The target is UPF0102 protein SAMN02745247_02071 from Butyrivibrio hungatei.

Target sequence: MSSKEIGKWYEIVAREYIKSNGGRILDANFRAKCGEIDIIAGDGEYLCFIEVKYRKDAKYGGPEAAVSLSKQKKICKTSLFYLLCHSLSEDIPIRYDVISISGEQDSVSIHWDKDSFDFI

Starting antibody Fv, numbered sequentially along each chain: VH: QVKLVESGGGVVQPGRSLRLSCEASGFTLSNYLMHWVRQAPGKGLEWVAVIQDEFDFEYYADSVKGRFTISRDNSKNTVFMQMDSLRAEDTAVYYCHREGWGTRDYLDYWGQGTLVTVSS VL: DIQMTQSPSTLSASVGDRVTITCRASQSIYTALAWYQQKAGKAPKLLIYKASSLQSGVPSRFSGSGSETDFTLTISSLQPDDVATYYCQQNYNFPRTFGQGTKVEIK

Co-folded model of the target and the binder:
Amino acid sequence: MSSKEIGKWYEIVAREYIKSNGGRILDANFRAKCGEIDIIAGDGEYLCFIEVKYRKDAKYGGPEAAVSLSKQKKICKTSLFYLLCHSLSEDIPIRYDVISISGEQDSVSIHWDKDSFDFI
Amino acid sequence: QVKLVESGGGVVQPGRSLRLSCEASGFTLSNYLMHWVRQAPGKGLEWVAVIQDEFDFEYYADSVKGRFTISRDNSKNTVFMQMDSLRAEDTAVYYCHREGWGTRDYLDYWGQGTLVTVSS
Amino acid sequence: DIQMTQSPSTLSASVGDRVTITCRASQSIYTALAWYQQKAGKAPKLLIYKASSLQSGVPSRFSGSGSETDFTLTISSLQPDDVATYYCQQNYNFPRTFGQGTKVEIK
């Protein structure tokens, strides 16, 4: 697959994994000048801002790539902008998650690290 | 006490420019969505533009895109709208509006408006 | 753009009547809807936010309901002070958009 096709592929994999585990996709690839959020989803009572990580060469059962502190700050800032843009109230429980995808198209390992980092 | 005061309206010929100001007091401008909303004589409300400083965000109604520029000066706690290439259909009272935010008090504020008349 | 359609355009009723104004969005806005009251020569004033939450200082005869695409503003007992034009506004997406307005008059 081309790198463009790989990018589309793991985004689809993440969204389908969320849905199969009871999540609801609300938005994807939300972009602002302050940052980007890969997936915005509902999971139970939580509004989840989700970073998707992919490693082709990682072993099955997968390493989680740490989200850098700089990226965490950007995600948190962008999530506040999302709430503001859509007039969502601060009383909604918020969570920041990471989905790690590793392996090849036929043999992937997926890990949904719920509540991966706190608001910063 | 929150207060919004618009100024800079007047009578101009088509094709000319005006700059509107909205001076805010009683709150920090940068934390809020600040809008311009206009109302032609005898007509309804029309949303025009928004600025949000913290997220470096601006957005414009299609009817004004490319002609109007929203900006702010945090040291003066003031929002501006530069209106270029004015047309007769831009004739309206222009309101400065702070969109409400929060869960307990959805504090929404409007100025009294400034009249812009574009006529030959 | 999300289009907001209000009905009726003009409403005439007697003091004490229950009046209902409807607002329909061209797509789901969930509950991101505000109702504004505007009296002649004045700036708009917020009545209802988040479709059903009453703004502080607004009389309890005003109420809002609805979600997704269909919304209602209700005045349970119309008073002379309620003569105004009423606007809905969606604030889910940009551009923010208003309904065309409903002028409420007393017979």
């Amino acid at each position: 697959m081309s790198s463009k096709e790989i990018g589309k592929w793991y985004e689809i994999v993440a969204r389908e994994y969320i849905k199969s585990n009871g999540g609801r996709i609300l938005d994807a690839n939300f972009r602002a000048k302050c940052g980007e959020i890969d997936i915005i989803a509902g999971d139970g009572e939580y509004l989840c801002f989700i970073e998707v990580k992919y490693r082709k060469d990682a072993k099955y059962g997968g390493p989680e790539a740490a989200v850098s502190l700089s990226k965490q700050k950007k995600i948190c800032k962008t999530s506040l902008f999302y709430l503001l843009c859509h007039s969502l109230s601060e009383d909604i429980p918020i969570r920041y998650d990471v989905i790690s995808i590793s392996g090849e198209q036929d043999s992937v390992s997926i890990h949904w690290d719920k509540d991966s980092f706190d608001f910063i | 006490q929150v207060k919004l005061v618009e100024s800079g309206g007047g009578v101009v010929q088509p094709g000319r420019s005006l700059r509107l100001s909205c001076e805010a007091s009683g709150f920090t401008l940068s934390n809020y969505l600040m809008h311009w909303v206009r109302q032609a004589p005898g007509k309804g409300l029309e949303w025009v533009a928004v600025i949000q400083d913290e997220f470096d965000f601006e957005y414009y109604a299609d009817s004004v895109k490319g002609r109007f520029t929203i900006s702010r000066d945090n040291s003066k706690n003031t929002v501006f709208m530069q209106m270029d290439s004015l047309r007769a259909e831009d004739t309206a009272v222009y309101y400065c509006h702070r969109e409400g935010w929060g869960t307990r008090d959805y504090l929404d504020y409007w100025g009294q408006g400034t009249l812009v008349t574009v006529s030959s | 753009d999300i289009q907001m359609t209000q009905s009726p355009s003009t409403l005439s009723a007697s003091v004490g009547d229950r009046v209902t104004i409807t607002c329909r969005a061209s797509q789901s806005i969930y509950t991101a809807l505000a109702w504004y009251q505007q009296k002649a020569g004045k700036a708009p004033k917020l009545l209802i936010y988040k479709a059903s939450s009453l703004q502080s200082g607004v009389p309890s005869r005003f109420s809002g309901s609805g979600s997704e695409t269909d919304f209602t503003l209700t005045i349970s007992s119309l008073q002379p002070d309620d003569v105004a034009t009423y606007y809905c506004q969606q604030n889910y997406n940009f551009p923010r958009t208003f309904g065309q307005g409903t002028k409420v008059e007393i017979k």

All structures here are computed, and every verdict on binding comes from a predicted interface score rather than a measurement.

Problem: What does light p.Asn91Trp, in CDR-L3, do to the starting design?

Solution: The candidate ranks lower and is dropped. Position 91 hydrogen-bonds to target Ser87 through its backbone, so tryptophan inherits the bond but adds no contact of its own. Meanwhile heavy Trp101 trades target Glu90 for Ser87, suggesting that the extra bulk disturbs the neighbouring loop.

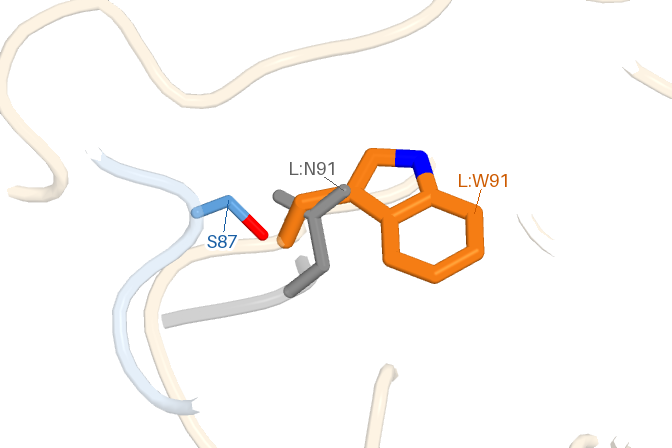
Light p.Asn91Trp beside target Ser87, with the old side chain gray, the new one orange and the target blue. These views use one predicted model apiece and draw its polar contacts as dashes; only those that persist from model to model count as bonds in the text.

Problem: How does the starting design fare with heavy p.Asp56Trp in CDR-H2 and light p.Ala32Tyr in CDR-L1?

Solution: The pair is predicted to diminish binding sharply, and no reliable pose emerges. Heavy Asp56 originally rests against target Lys33, while light Ala32 grazes target His86 and Ser87. Losing an acid beside a lysine could hurt, as could crowding a small residue's space, but the effects cannot be separated.

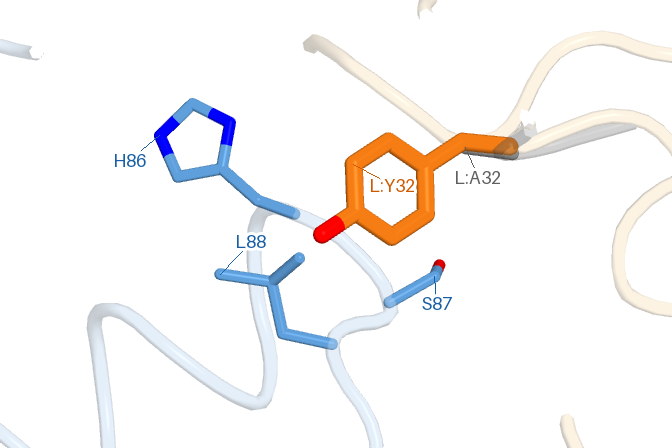
Light p.Ala32Tyr, overlaid on the earlier pose, near target His86, Ser87 and Leu88.

Problem: What follows from light p.Tyr92Asn in CDR-L3?

Solution: This candidate is far inferior by the score and cannot be placed with confidence. Tyr92 lies against target His86 and also forms a backbone hydrogen bond to it. Asparagine could supply the same backbone, so the missing ring is the likely cause.

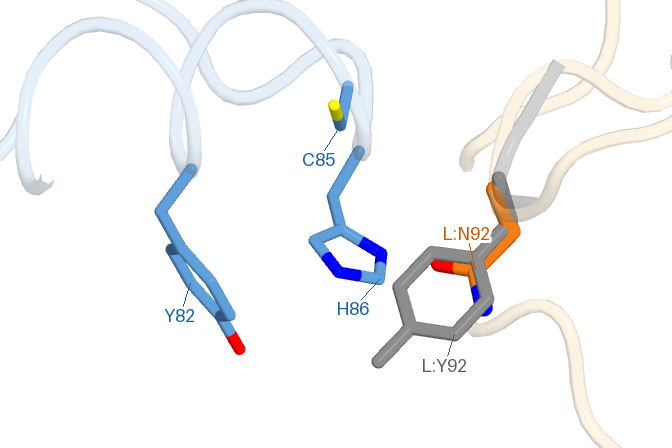
Light p.Tyr92Asn, overlaid on the earlier pose, with target Tyr82, Cys85 and His86.

Problem: Suppose light p.Tyr92Phe accompanies heavy p.Glu99Lys in CDR-H3. What happens?

Solution: The modelled interaction gets weaker, and the antibody adopts a different pose. Heavy Glu99 only brushes target Leu84 and Ser87, whereas Lys99 forms a salt bridge with target Asp91. Light Phe92 leaves His86 for target Leu88 and Ile92, bonding backbone to backbone with Ser89. These attractive-looking contacts belong to a poorer arrangement, for which neither replacement alone can be blamed.

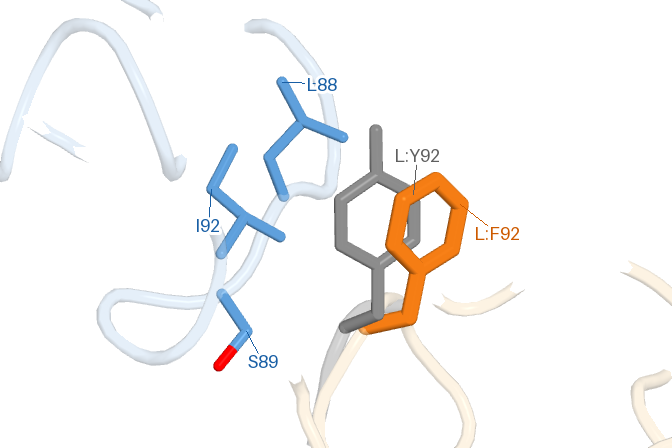
Light p.Tyr92Phe with target Leu88, Ser89 and Ile92, the old binder overlaid on the new pose.

Problem: What comes of heavy p.Thr103Tyr in CDR-H3 with light p.Arg96Phe in CDR-L3?

Solution: The candidate ranks far lower, with no dependable pose. Heavy Thr103 lies at the fringe, near target Ser89 and Asp91. Light Arg96 hydrogen-bonds to the backbone of target Cys85, which a phenylalanine side chain cannot do. That loss is a plausible cause, though the added tyrosine may contribute.

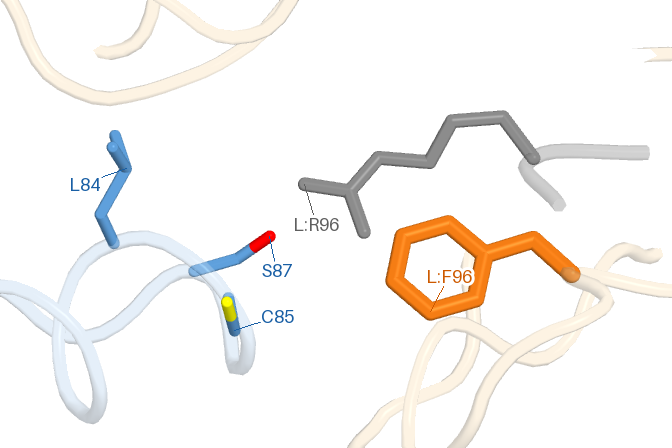
Light p.Arg96Phe with target Leu84, Cys85 and Ser87.

Problem: How does heavy p.Gly102Pro affect CDR-H3?

Solution: It is predicted to be harmless, without helping. Gly102 has no consistent target contact, and proline just reaches target Ser87, while heavy Trp101 loses target Leu83. The loop apparently tolerates stiffening here. The starting design remains the best design so far.

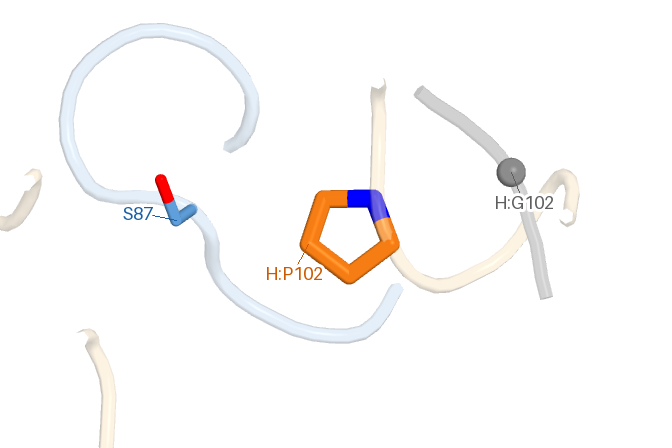
Heavy p.Gly102Pro near target Ser87, the old binder overlaid on the new pose.

Problem: What about heavy p.Phe55Ile in CDR-H2 together with heavy p.Gly102Asp?

Solution: The combination is inferior by the score, and the pose shifts. Phe55 covers Lys77, Leu80, Phe81 and Leu84 on a target helix. Ile55 keeps only Phe81 of these and meets target Phe30, Arg31 and Ala32, while Asp102 skims target Ser89.

Heavy Asp53 and Glu54 gain bonds to target Lys33, but heavy Gln52 leaves Leu84 and heavy Phe57 leaves Phe81. The new polar contacts seem a poor trade for the helix packing, although neither replacement is isolated.

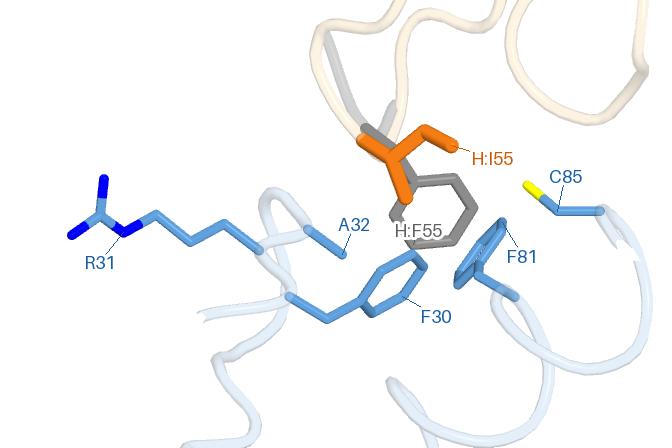
Heavy p.Phe55Ile with target Phe30, Arg31, Ala32, Phe81 and Cys85, the old binder overlaid on the new pose.

Problem: What is the effect of light p.Tyr92Trp?

Solution: It is predicted to boost binding, and this candidate becomes the best design so far. Tryptophan preserves the packing and backbone bond with target His86 and also reaches target Leu88. Elsewhere, heavy Asp56 gains a backbone hydrogen bond to target Lys33, and light Asn93 loses its bond to His86. The broader ring probably helps by covering more nonpolar surface.

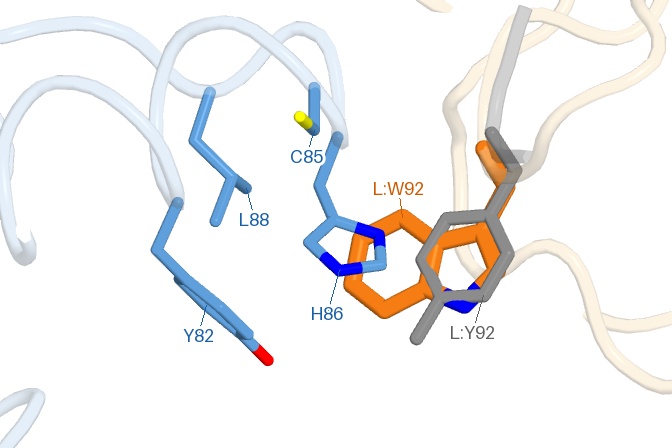
Light p.Tyr92Trp with target Tyr82, Cys85, His86 and Leu88.

Problem: With that tryptophan carried forward, what does light p.Trp92Ser do?

Solution: The modelled interaction gets much weaker and the pose becomes uncertain, so tryptophan stays. Serine is too small to span target His86 and Leu88. Together with the asparagine result, this suggests that position 92 needs a large ring.

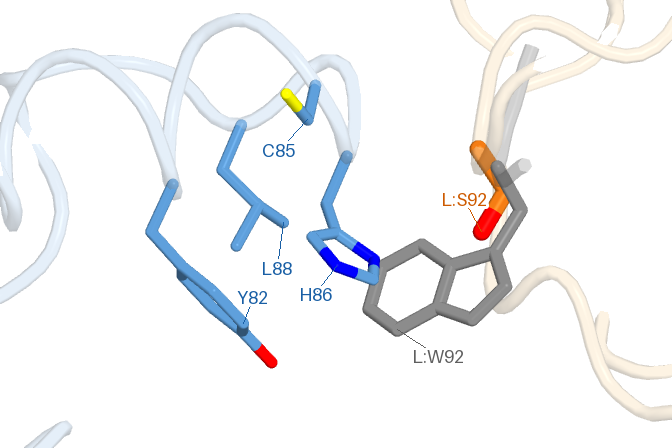
Light p.Trp92Ser with target Tyr82, Cys85, His86 and Leu88.

Problem: How do heavy p.Gln52Asn in CDR-H2 and heavy p.Trp101Met in CDR-H3 compare with the best design so far?

Solution: The candidate is superior by the score, and both replacements are kept. Asn52 sits against target Leu84, as glutamine does. Trp101 contacts target Leu83, Leu84 and Glu90 and hydrogen-bonds to the Leu88 backbone, whereas the flexible Met101 simply rests on Ser87. These reduced contacts do not explain the gain, and the credit belongs to the pair.

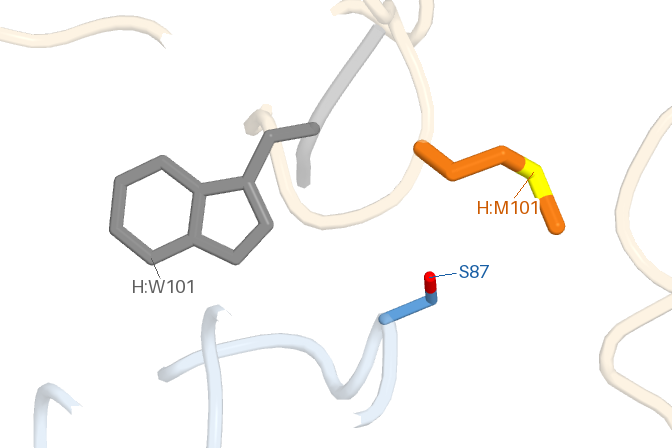
Heavy p.Trp101Met near target Ser87, the old binder overlaid on the new pose.

Problem: On this new background, what does heavy p.Glu99Gln change?

Solution: It is predicted to be helpful and joins the best design so far. In this background, glutamate and glutamine both hydrogen-bond to target Ser87. The neutral amide may offer that bond without the cost of partly burying a charge.

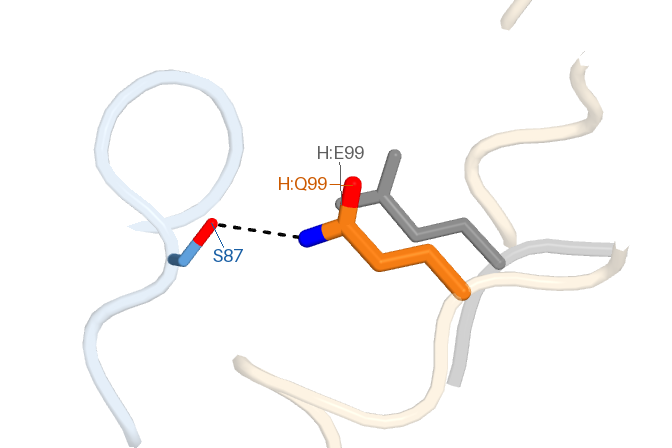
Heavy p.Glu99Gln beside target Ser87.

Problem: Where does heavy p.Phe57Val, in CDR-H2, rank?

Solution: It ranks lower and is set aside. Valine still touches target Phe81, but probably offers less surface than a ring. Neighbouring heavy Asp56 also loses the salt bridge it has by now formed with target Lys33.

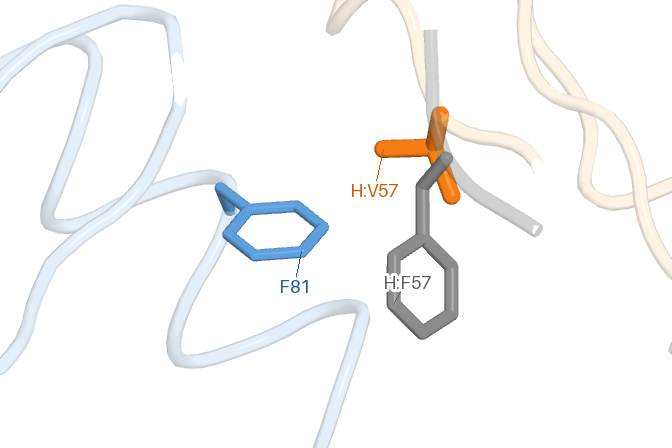
Heavy p.Phe57Val beside target Phe81.

Problem: What results from heavy p.Gly102Glu with light p.Tyr30Gln in CDR-L1?

Solution: Predicted binding is essentially unchanged, and neither is adopted. Glu102 settles against target Ser89, which glycine only grazes, while Gln30 loosens the tyrosine's contact with target Leu26. Heavy Thr103 gains target Glu90 and light Asn91 gains a hydrogen bond to Ser87, but heavy Met101 leaves Ser87. Gains and losses may cancel.

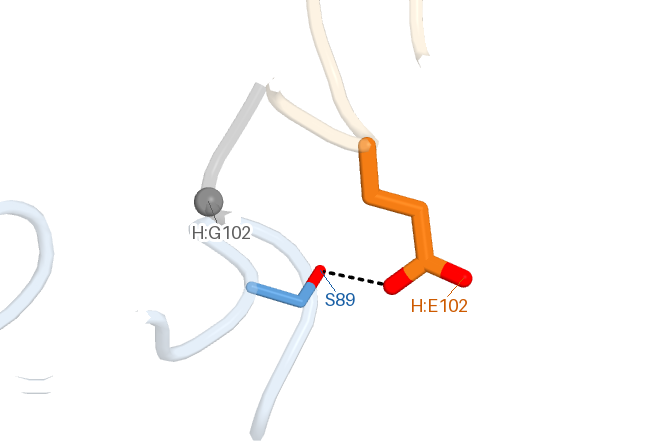
Heavy p.Gly102Glu near target Ser89, the old binder overlaid on the new pose.

Problem: How does heavy p.Phe57Thr perform?

Solution: It is predicted to be very harmful, so phenylalanine remains. Threonine still reaches target Phe81, and heavy Met101 moves from target Ser87 to Leu84. The contacts alone hardly explain so large a drop. Threonine resembles valine in shape but carries a hydroxyl, so polarity may compound the loss of the ring.

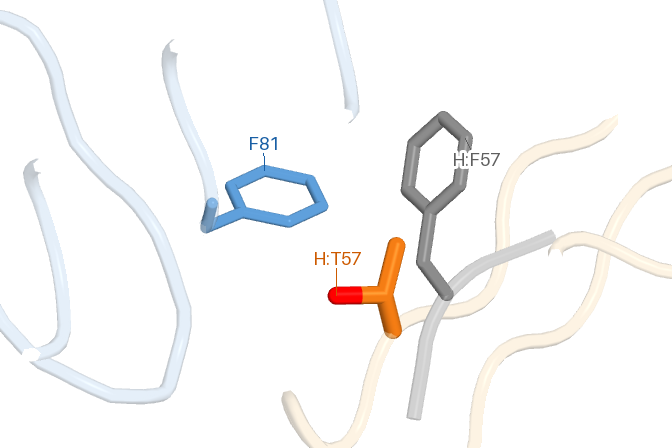
Heavy p.Phe57Thr beside target Phe81.

Problem: What does heavy p.Tyr106Leu do in CDR-H3?

Solution: The candidate ranks about level and is not carried forward. Tyr106 only skims target Ser89, and leucine makes no lasting contact. Light Asn91 gains packing against target Ser87 as heavy Met101 loses it. Position 106 appears peripheral.

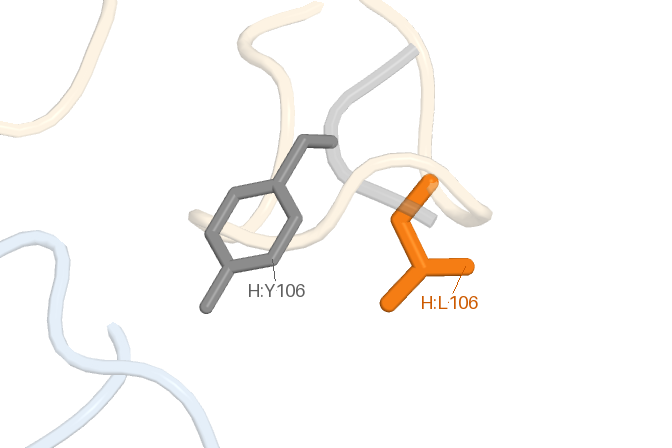
Heavy p.Tyr106Leu, the old binder overlaid on the new pose, with no target residue near enough to draw.

Problem: What is the outcome of heavy p.Leu33Phe in CDR-H1?

Solution: The modelled interaction gets weaker, and leucine is retained. Phenylalanine extends the contact from target Leu84 to Phe81 and Cys85, but its neighbours pay. Heavy Asn52 loses Leu84, light Tyr30 loses target Leu26, and heavy Gln99 exchanges its Ser87 bond for one to the Leu84 backbone. The ring probably overfills a space that leucine fits.

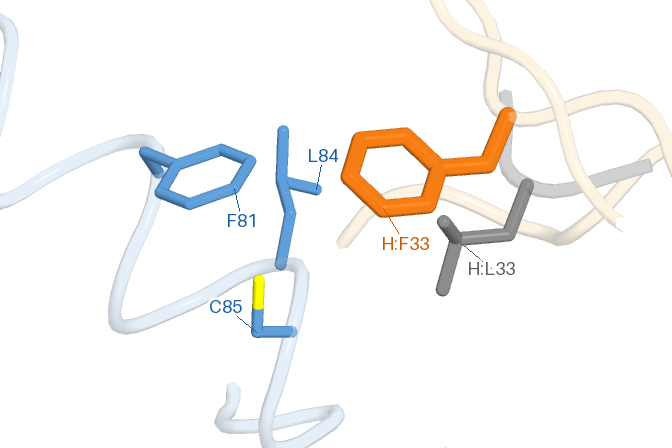
Heavy p.Leu33Phe with target Phe81, Leu84 and Cys85.

The best design overall carries light p.Tyr92Trp and heavy p.Gln52Asn, p.Trp101Met and p.Glu99Gln. It ranks far higher than the start, and its interface is predicted with confidence.

Final sequence: VH: QVKLVESGGGVVQPGRSLRLSCEASGFTLSNYLMHWVRQAPGKGLEWVAVINDEFDFEYYADSVKGRFTISRDNSKNTVFMQMDSLRAEDTAVYYCHRQGMGTRDYLDYWGQGTLVTVSS VL: DIQMTQSPSTLSASVGDRVTITCRASQSIYTALAWYQQKAGKAPKLLIYKASSLQSGVPSRFSGSGSETDFTLTISSLQPDDVATYYCQQNWNFPRTFGQGTKVEIK

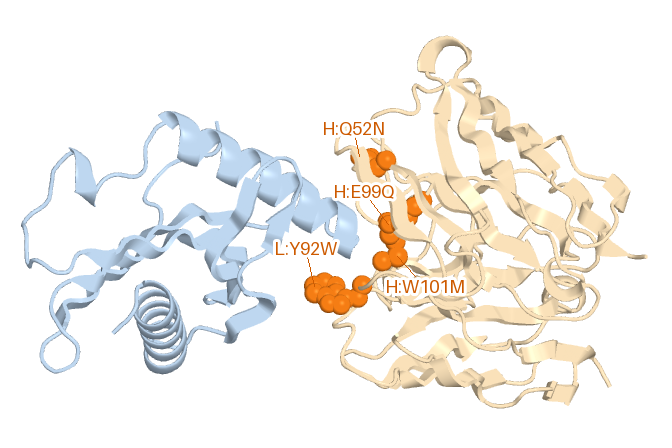
The final complex, target pale blue and binder pale orange, with side chains that differ from the start as orange spheres.

What does this target want from a binder? The predictions favor nonpolar cover for its helix from Lys77 to Cys85: aromatic rings at heavy 55 and 57 around Phe81, and the more compact heavy Leu33 and Asn52 against Leu84. Heavy Asp56 supplies an opposite charge for target Lys33.

At the helix end and the following loop, they favor a broad ring at light 92 across His86 and Leu88, and a neutral amide at heavy 99 for Ser87. Light Phe94 rests on Cys85, light Arg96 bonds to the Cys85 backbone and to Ser87, and heavy Met101 lies against Ser87. The choices at heavy 52, 55, 56 and 101 and light 96 are less certain, being tested only in pairs, and light 94 is untested. Heavy 102 and 106 appear more forgiving.

The predictions disfavor small residues at light 92 or heavy 57, especially polar ones, and added bulk at heavy 33 or light 91. Extra contacts are expected to be a poor bargain when they displace the packing and bonds around them.